# Mutating a nanobody against an ArsR-type protein

The target is an HTH arsR-type domain-containing protein from Gammaproteobacteria.

Target sequence: MSQFNEMNRHATAAASLLKALAHPERLMVLCQLVEGEKGVGELLARSQLGQSAFSQQLSVLKRQGLVRSRKVSQQIYYSLVSEAAADVLAALQTHFCHSENKESR

Starting nanobody, numbered sequentially along the chain: EVQLVESGGGLVQPGGSLTLSCAASGSISRIALAAWYRQAPGKKRELVAGIWSGGLTFYADSVKGRFTISRDNAKNSVYLQMNSLRAEDTAVYYCAVRLSFDNVGLHWGQGTLVTVSS

This is the structural model for those sequences.
């Protein structure tokens, strides 16, 4: 009984992570943050969303514990903190980019 | 409680190669992220390369195609293969890691000097 309850909690947590990743704009943000901390202005400049919609996507990532923010003076920076998200991104790259020739994005 | 020891730095001619190593010891949980940074005299410390526990790698634009980061989880070790070295690669190179259970920043090594002399 308790082993099956533990499996259900793990499956729920995994599903929540996958739901947070299931958005093209959120995936693009995470791919940039894999490479280190980025300022919100830099992230927005590469987004197809307007500022308000983009901020909503960052809020989803932050609420789900995938990223953290820090404020330095007038600038806000985001960093990826979830190894699970990094691992999923690695697996996606393997299946969608098979060769060592890494496609620029 | 986590100790990082870098090795492999030295003097090399332009076009040459070096391999940097970083051995982690002490109370080591899983290394979530390992990275190499560098700092040249008079400049800010900058990211060179990083590798996540699942194998995902990333590189600064200035080193792409020339440097390769790798890790050996069984040895708690991180490596940086540096090829086609240039004078502008001269810097003190630092190993940094973030542990899986650590919700704070990076643990840093003391650095190893790489000098590329033309």

Every structure and binding verdict here comes from prediction, not measurement.

## Step 1: G54M, T57R, N103Y

Problem: In the binder, Gly54 (CDR2) grazes target Asp87, Asn103 (CDR3) grazes target Arg68, and Thr57 makes no lasting contact. Do G54M, T57R and N103Y leave binding better or worse than the starting design, our reference?

Solution: Worse, by prediction, so the reference stands. No reliable pose emerges to show which larger side chain is responsible.

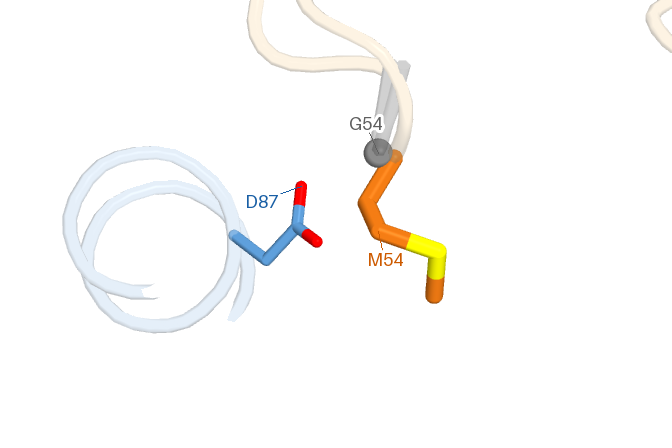
G54M beside target Asp87, with the old side chain gray, the new one orange and target residues blue. Throughout, dashed lines are the polar contacts of just the one model drawn; the text follows the consensus of the predictions, so the two can differ.

## Step 2: L56I, S100H, V104E

Problem: The binder's Leu56 (CDR2) rests against target Val34 and Ala90. In CDR3, Ser100 hydrogen-bonds to target Glu83, while Val104 has no regular partner. With L56I, S100H and V104E, would binding suffer?

Solution: Yes, predicted binding suffers, and the pose is uncertain. Altered branching at 56 or a disrupted hydrogen bond at 100 could be the cause.

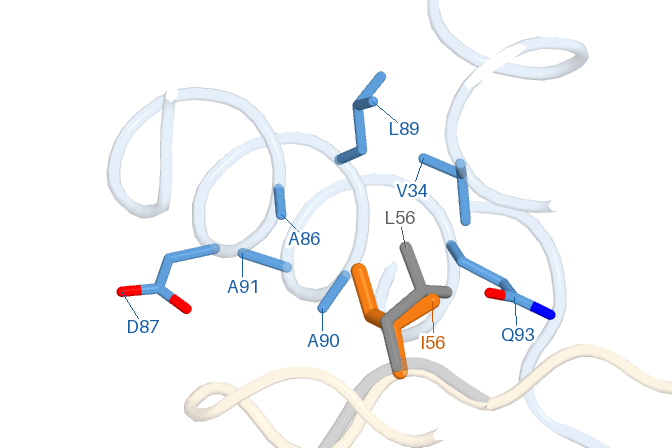
L56I overlaid on the reference pose, near target Val34 and Ala90.

## Step 3: A32L, S53I

Problem: Target Glu83 touches the binder's Ala32 (CDR1) and hydrogen-bonds with its Ser53 (CDR2). What do A32L and S53I do to affinity?

Solution: Computed affinity decreases, with no dependable pose. Two bulky, greasy side chains probably make poor neighbours for a carboxylate.

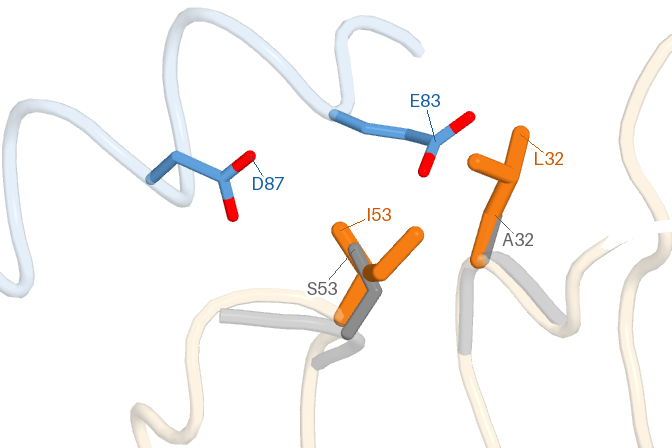
A32L and S53I overlaid on the reference pose, with target Glu83 and Asp87.

## Step 4: D102R

Problem: The binder's Asp102 (CDR3) has no consistent target contact. D102R would impair recognition: true?

Solution: Not true; predicted recognition improves greatly, and this becomes the reference. The pose shifts. Binder Trp52 gains packing against target Val34, and Leu56 against target Leu89 and Gln93. Trp52 leaves target Ala86, while target Glu83 loses its packing with Ala32 and hydrogen bond with Ser53.

Arg102 itself only brushes target Arg68, which hardly explains the gain. Reversing the charge may suit a target surface carrying Glu35, Glu83 and Asp87.

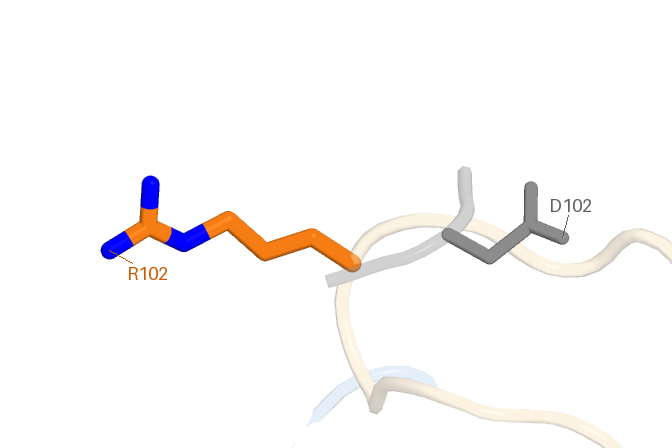
D102R, with the old binder overlaid on the new pose and no target residue near enough to draw.

## Step 5: L56S

Problem: Binder Leu56 now nestles among target Val34, Leu89, Ala90 and Gln93. Before we order L56S, does it hurt binding?

Solution: Yes, predicted binding suffers badly, and no convincing pose remains. Small, polar serine presumably cannot cover this largely hydrophobic helical patch as leucine does.

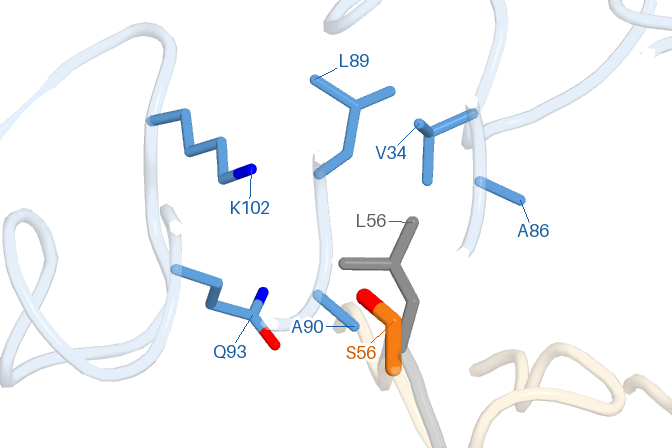
L56S overlaid on the reference pose, among target Val34, Leu89, Ala90 and Gln93.

## Step 6: S53M, F58Y

Problem: In CDR2, Ser53 skims target Glu83, and Phe58 lies against target Val34 and Glu35. Is binding preserved, improved or reduced following S53M and F58Y?

Solution: Greatly reduced, the prediction says, with the pose unresolved. Methionine may crowd Glu83, or the added hydroxyl may fit poorly near Glu35; the two cannot be separated here.

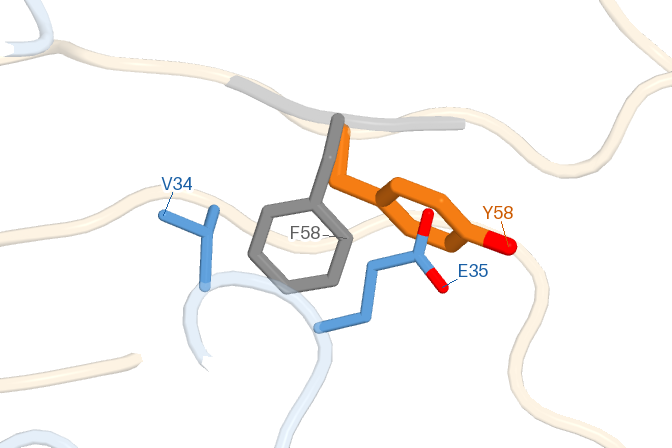
F58Y overlaid on the reference pose, beside target Val34 and Glu35.

## Step 7: F58W, F101H, R102D

Problem: Binder Phe58 contacts target Val34 and Glu35. In CDR3, Phe101 covers target Val81, Ser82 and Glu83, and Arg102 brushes target Arg68. Do F58W, F101H and R102D leave binding better or worse than the reference?

Solution: Far worse in the prediction, without a trustworthy pose. Undoing the favourable charge reversal may be enough, though either ring change could contribute.

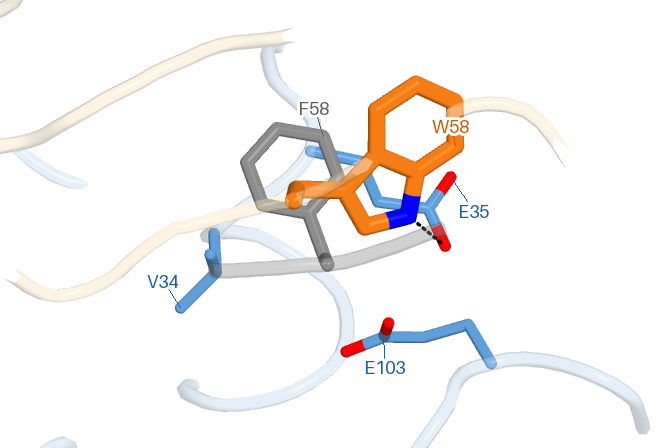
F58W with target Val34, Glu35 and Glu103.

## Step 8: W52Y, T57Y

Problem: In CDR2, Trp52 hydrogen-bonds to the backbone of target Val34 and leans on Val34 and Leu80. Thr57 now makes a backbone hydrogen bond with target Gln93. With W52Y and T57Y, would binding suffer?

Solution: No, modelled binding actually improves, and both mutations join the reference. Tyr52 keeps both Val34 interactions but leaves Leu80. Tyr57 retains its hydrogen bond and adds packing against Gln93. That extra buried surface may help, although neither mutation is tested alone.

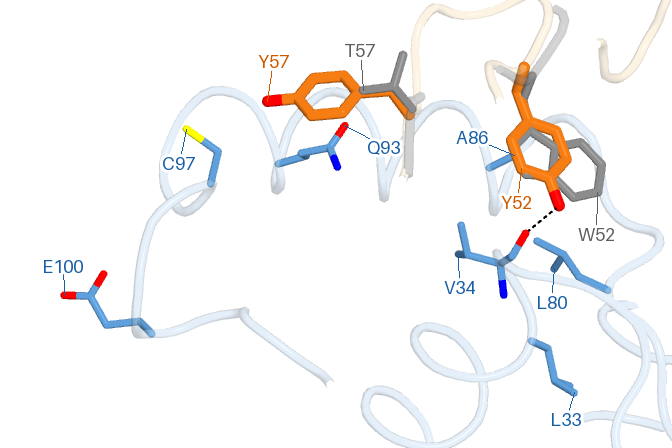
W52Y and T57Y with target Val34, Leu80 and Gln93.

## Step 9: L33R, F101L, G105E

Problem: The binder's Leu33 (CDR1) and Gly105 (CDR3) lack stable contacts, while Phe101 covers target Val81, Ser82, Glu83 and Ala86. How do L33R, F101L and G105E affect affinity?

Solution: Predicted affinity increases, and all three are carried forward. Arg33 hydrogen-bonds to the backbone of target Glu35, Leu101 keeps Val81 and Glu83, and Glu105 finds no partner. Binder Tyr52 picks up target Leu80 and Ala86, while binder Arg98 loses a hydrogen bond to the Leu80 backbone. The new arginine near an acidic residue is a plausible, unproven contributor.

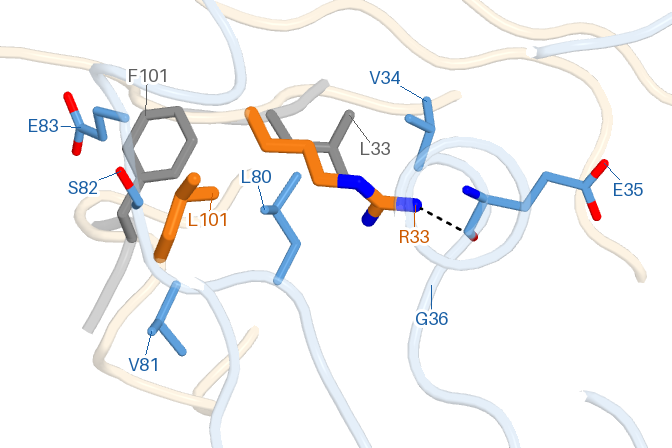
F101L and L33R with target Glu35, Val81 and Glu83.

## Step 10: G55L

Problem: Gly55 in CDR2 lightly touches target Ala90 and Gln93. G55L would impair recognition: true?

Solution: True, predicted recognition is severely impaired, and no clear pose survives. There is probably no room for leucine against the target helix, or the loop needs glycine's backbone freedom.

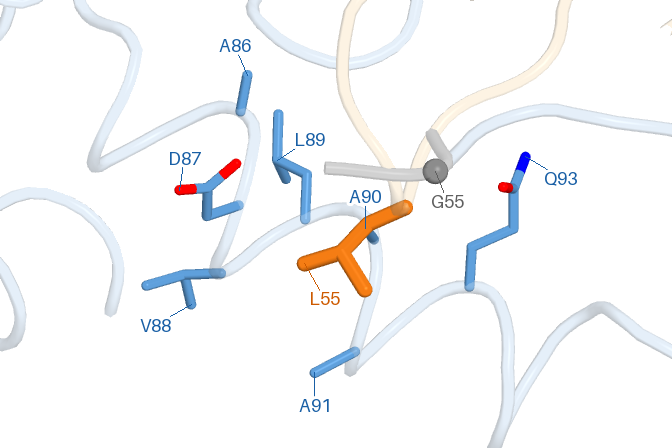
G55L overlaid on the reference pose, near target Ala90 and Gln93.

## Step 11: Y52R, Y57G, R102Y

Problem: Binder Tyr52 engages target Val34, Leu80 and Ala86, and Tyr57 holds target Gln93. Arg102 now makes a backbone hydrogen bond with target Arg68 and rests on target Val81. Before ordering Y52R, Y57G and R102Y, should we expect harm?

Solution: Yes, computed binding suffers heavily, and the binder cannot be placed reliably. Removing two CDR2 rings and the charge at 102 offers several possible causes.

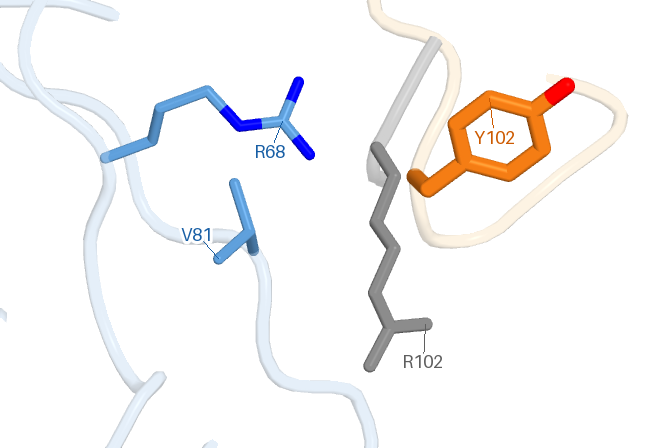
R102Y overlaid on the reference pose, with target Arg68 and Val81.

## Step 12: Y52A, G54F

Problem: Binder Tyr52 sits against target Val34, Leu80 and Ala86, while Gly54 grazes target Asp87 and Ala90. Is binding preserved, improved or reduced following Y52A and G54F?

Solution: Predicted binding is sharply reduced, with no settled pose. Alanine likely leaves a gap, and phenylalanine may crowd the helix, as methionine may in step 1.

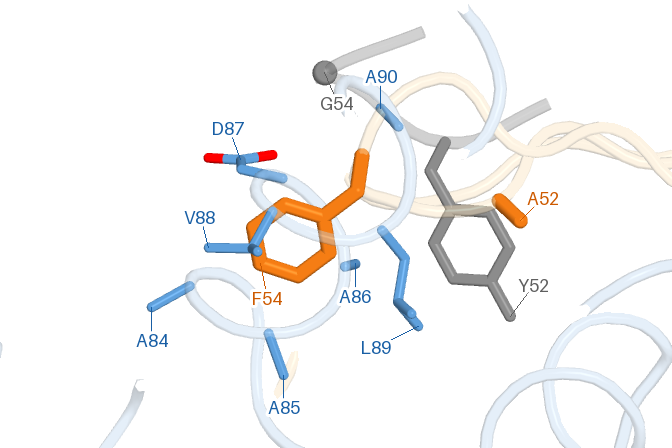
Y52A and G54F overlaid on the reference pose, near target Ala86, Asp87 and Ala90.

## Step 13: R30F, L101Y

Problem: Arg30 (CDR1) forms a salt bridge with target Glu83, and Leu101 (CDR3) touches target Val81 and Glu83. Do R30F and L101Y leave binding better or worse?

Solution: Neither; predicted binding looks about equal, and the reference stays. Phe30 only skims Glu83, while Tyr101 adds target Ser82 and Ala86. Binder Arg98 regains its bond to target Leu80, and binder Tyr52 leaves Ala86. Perhaps the salt bridge matters little, or the new contacts offset its loss.

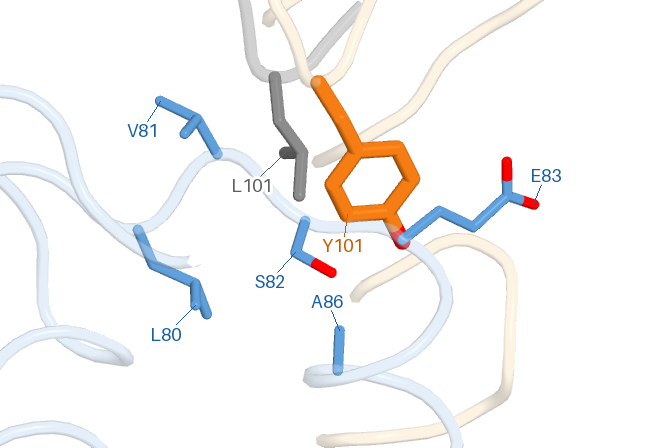
L101Y with target Val81, Ser82, Glu83 and Ala86.

## Step 14: Y57T, L101F, R102F

Problem: The binder's Tyr57 meets target Gln93, its Leu101 meets target Val81 and Glu83, and its Arg102 meets target Arg68 and Val81. With Y57T, L101F and R102F, would binding suffer?

Solution: Yes, modelled binding suffers greatly, leaving the pose in doubt. Thr57 and Phe101 both appear in earlier references, so suspicion falls on losing Arg102, though that mutation is not isolated.

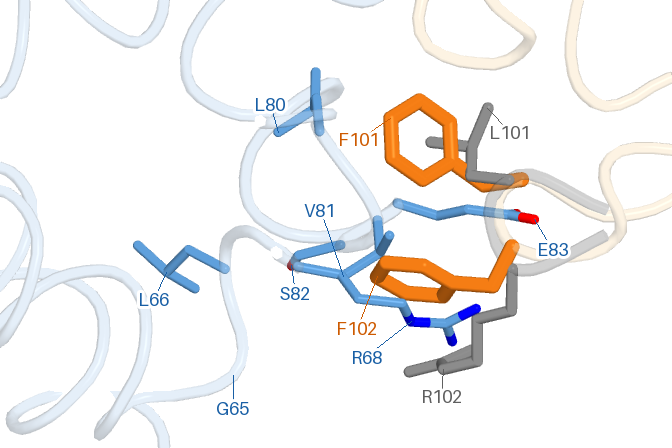
L101F and R102F overlaid on the reference pose, with target Arg68, Val81 and Glu83.

## Step 15: Y59G

Problem: Tyr59 in CDR2 makes no persistent target contact. What does Y59G do to affinity?

Solution: It has no discernible effect on predicted affinity, and the reference keeps tyrosine. Gly59 is likewise unengaged, suggesting this side chain contributes little to the interface.

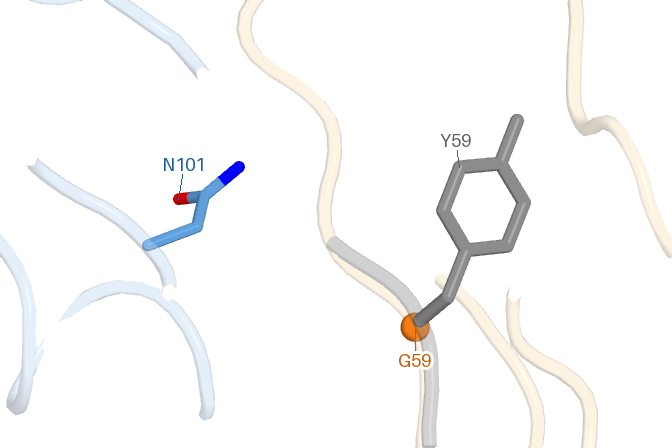
Y59G with target Asn101.

## Step 16: Y57K, L101I

Problem: Binder Tyr57 lies against target Gln93, and Leu101 against target Val81 and Glu83. Y57K and L101I would impair recognition: true?

Solution: True, predicted recognition is strongly impaired. Lys57 keeps the backbone hydrogen bond but loses the Gln93 packing, while Ile101 retains both partners. Binder Ser53 gains a hydrogen bond to Glu83, and binder Tyr52 leaves target Ala86. Lost packing may matter, but these modest changes do not fully explain so large a drop.

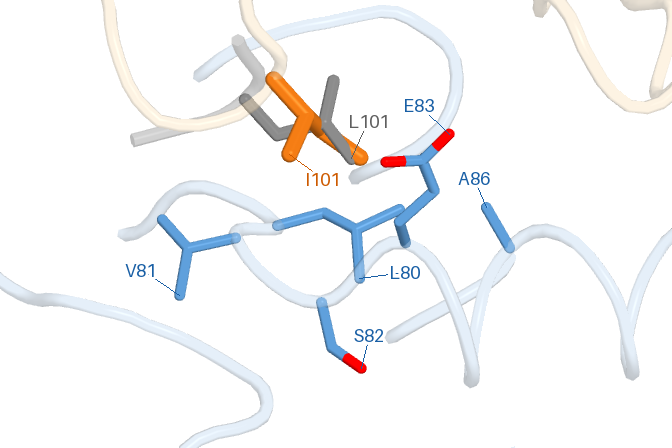
L101I with target Val81, Ser82 and Glu83.

## What this target wants from a binder

The best design is the reference from step 9, carrying L33R, W52Y, T57Y, F101L, D102R and G105E. It is predicted to bind far better than the start, through a confidently modelled interface.

Its sequence: EVQLVESGGGLVQPGGSLTLSCAASGSISRIARAAWYRQAPGKKRELVAGIYSGGLYFYADSVKGRFTISRDNAKNSVYLQMNSLRAEDTAVYYCAVRLSLRNVELHWGQGTLVTVSS

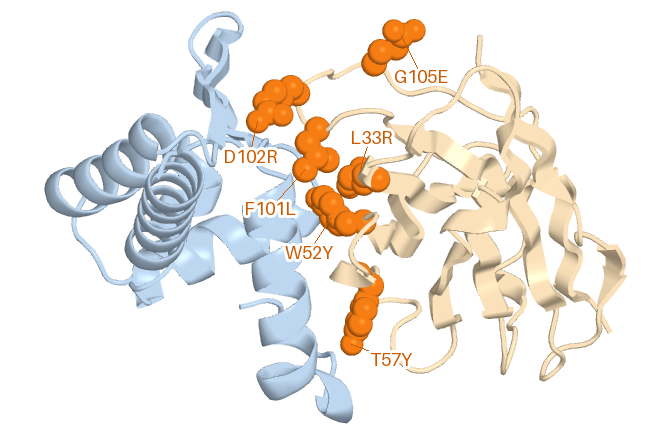
The whole final complex, target pale blue and binder pale orange, with side chains that differ from the start as orange spheres.

The predictions favour a hydrophobic and aromatic CDR2 across target Val34 and the helix from Ala86 to Gln93. Binder Leu56 is central, flanked by rings at 52, 57 and 58, best seen here as tyrosine, tyrosine and phenylalanine.

Around that core, they favour arginine at binder position 102, the only gain traced to a single mutation. The best design also has Arg33 reaching the backbone of target Glu35, and leucine at 101 over target Val81 and Glu83, where an aromatic ring can also fit. Binder Tyr59 appears dispensable, and Arg30 can be replaced, at least alongside L101Y.

In the binder, the predictions argue against a small polar residue at 56 and bulk at Gly55. Less certainly, because the evidence comes from combined mutations, they discourage large side chains at 53 and 54, removing the rings at 52 and 57, and enlarging Phe58.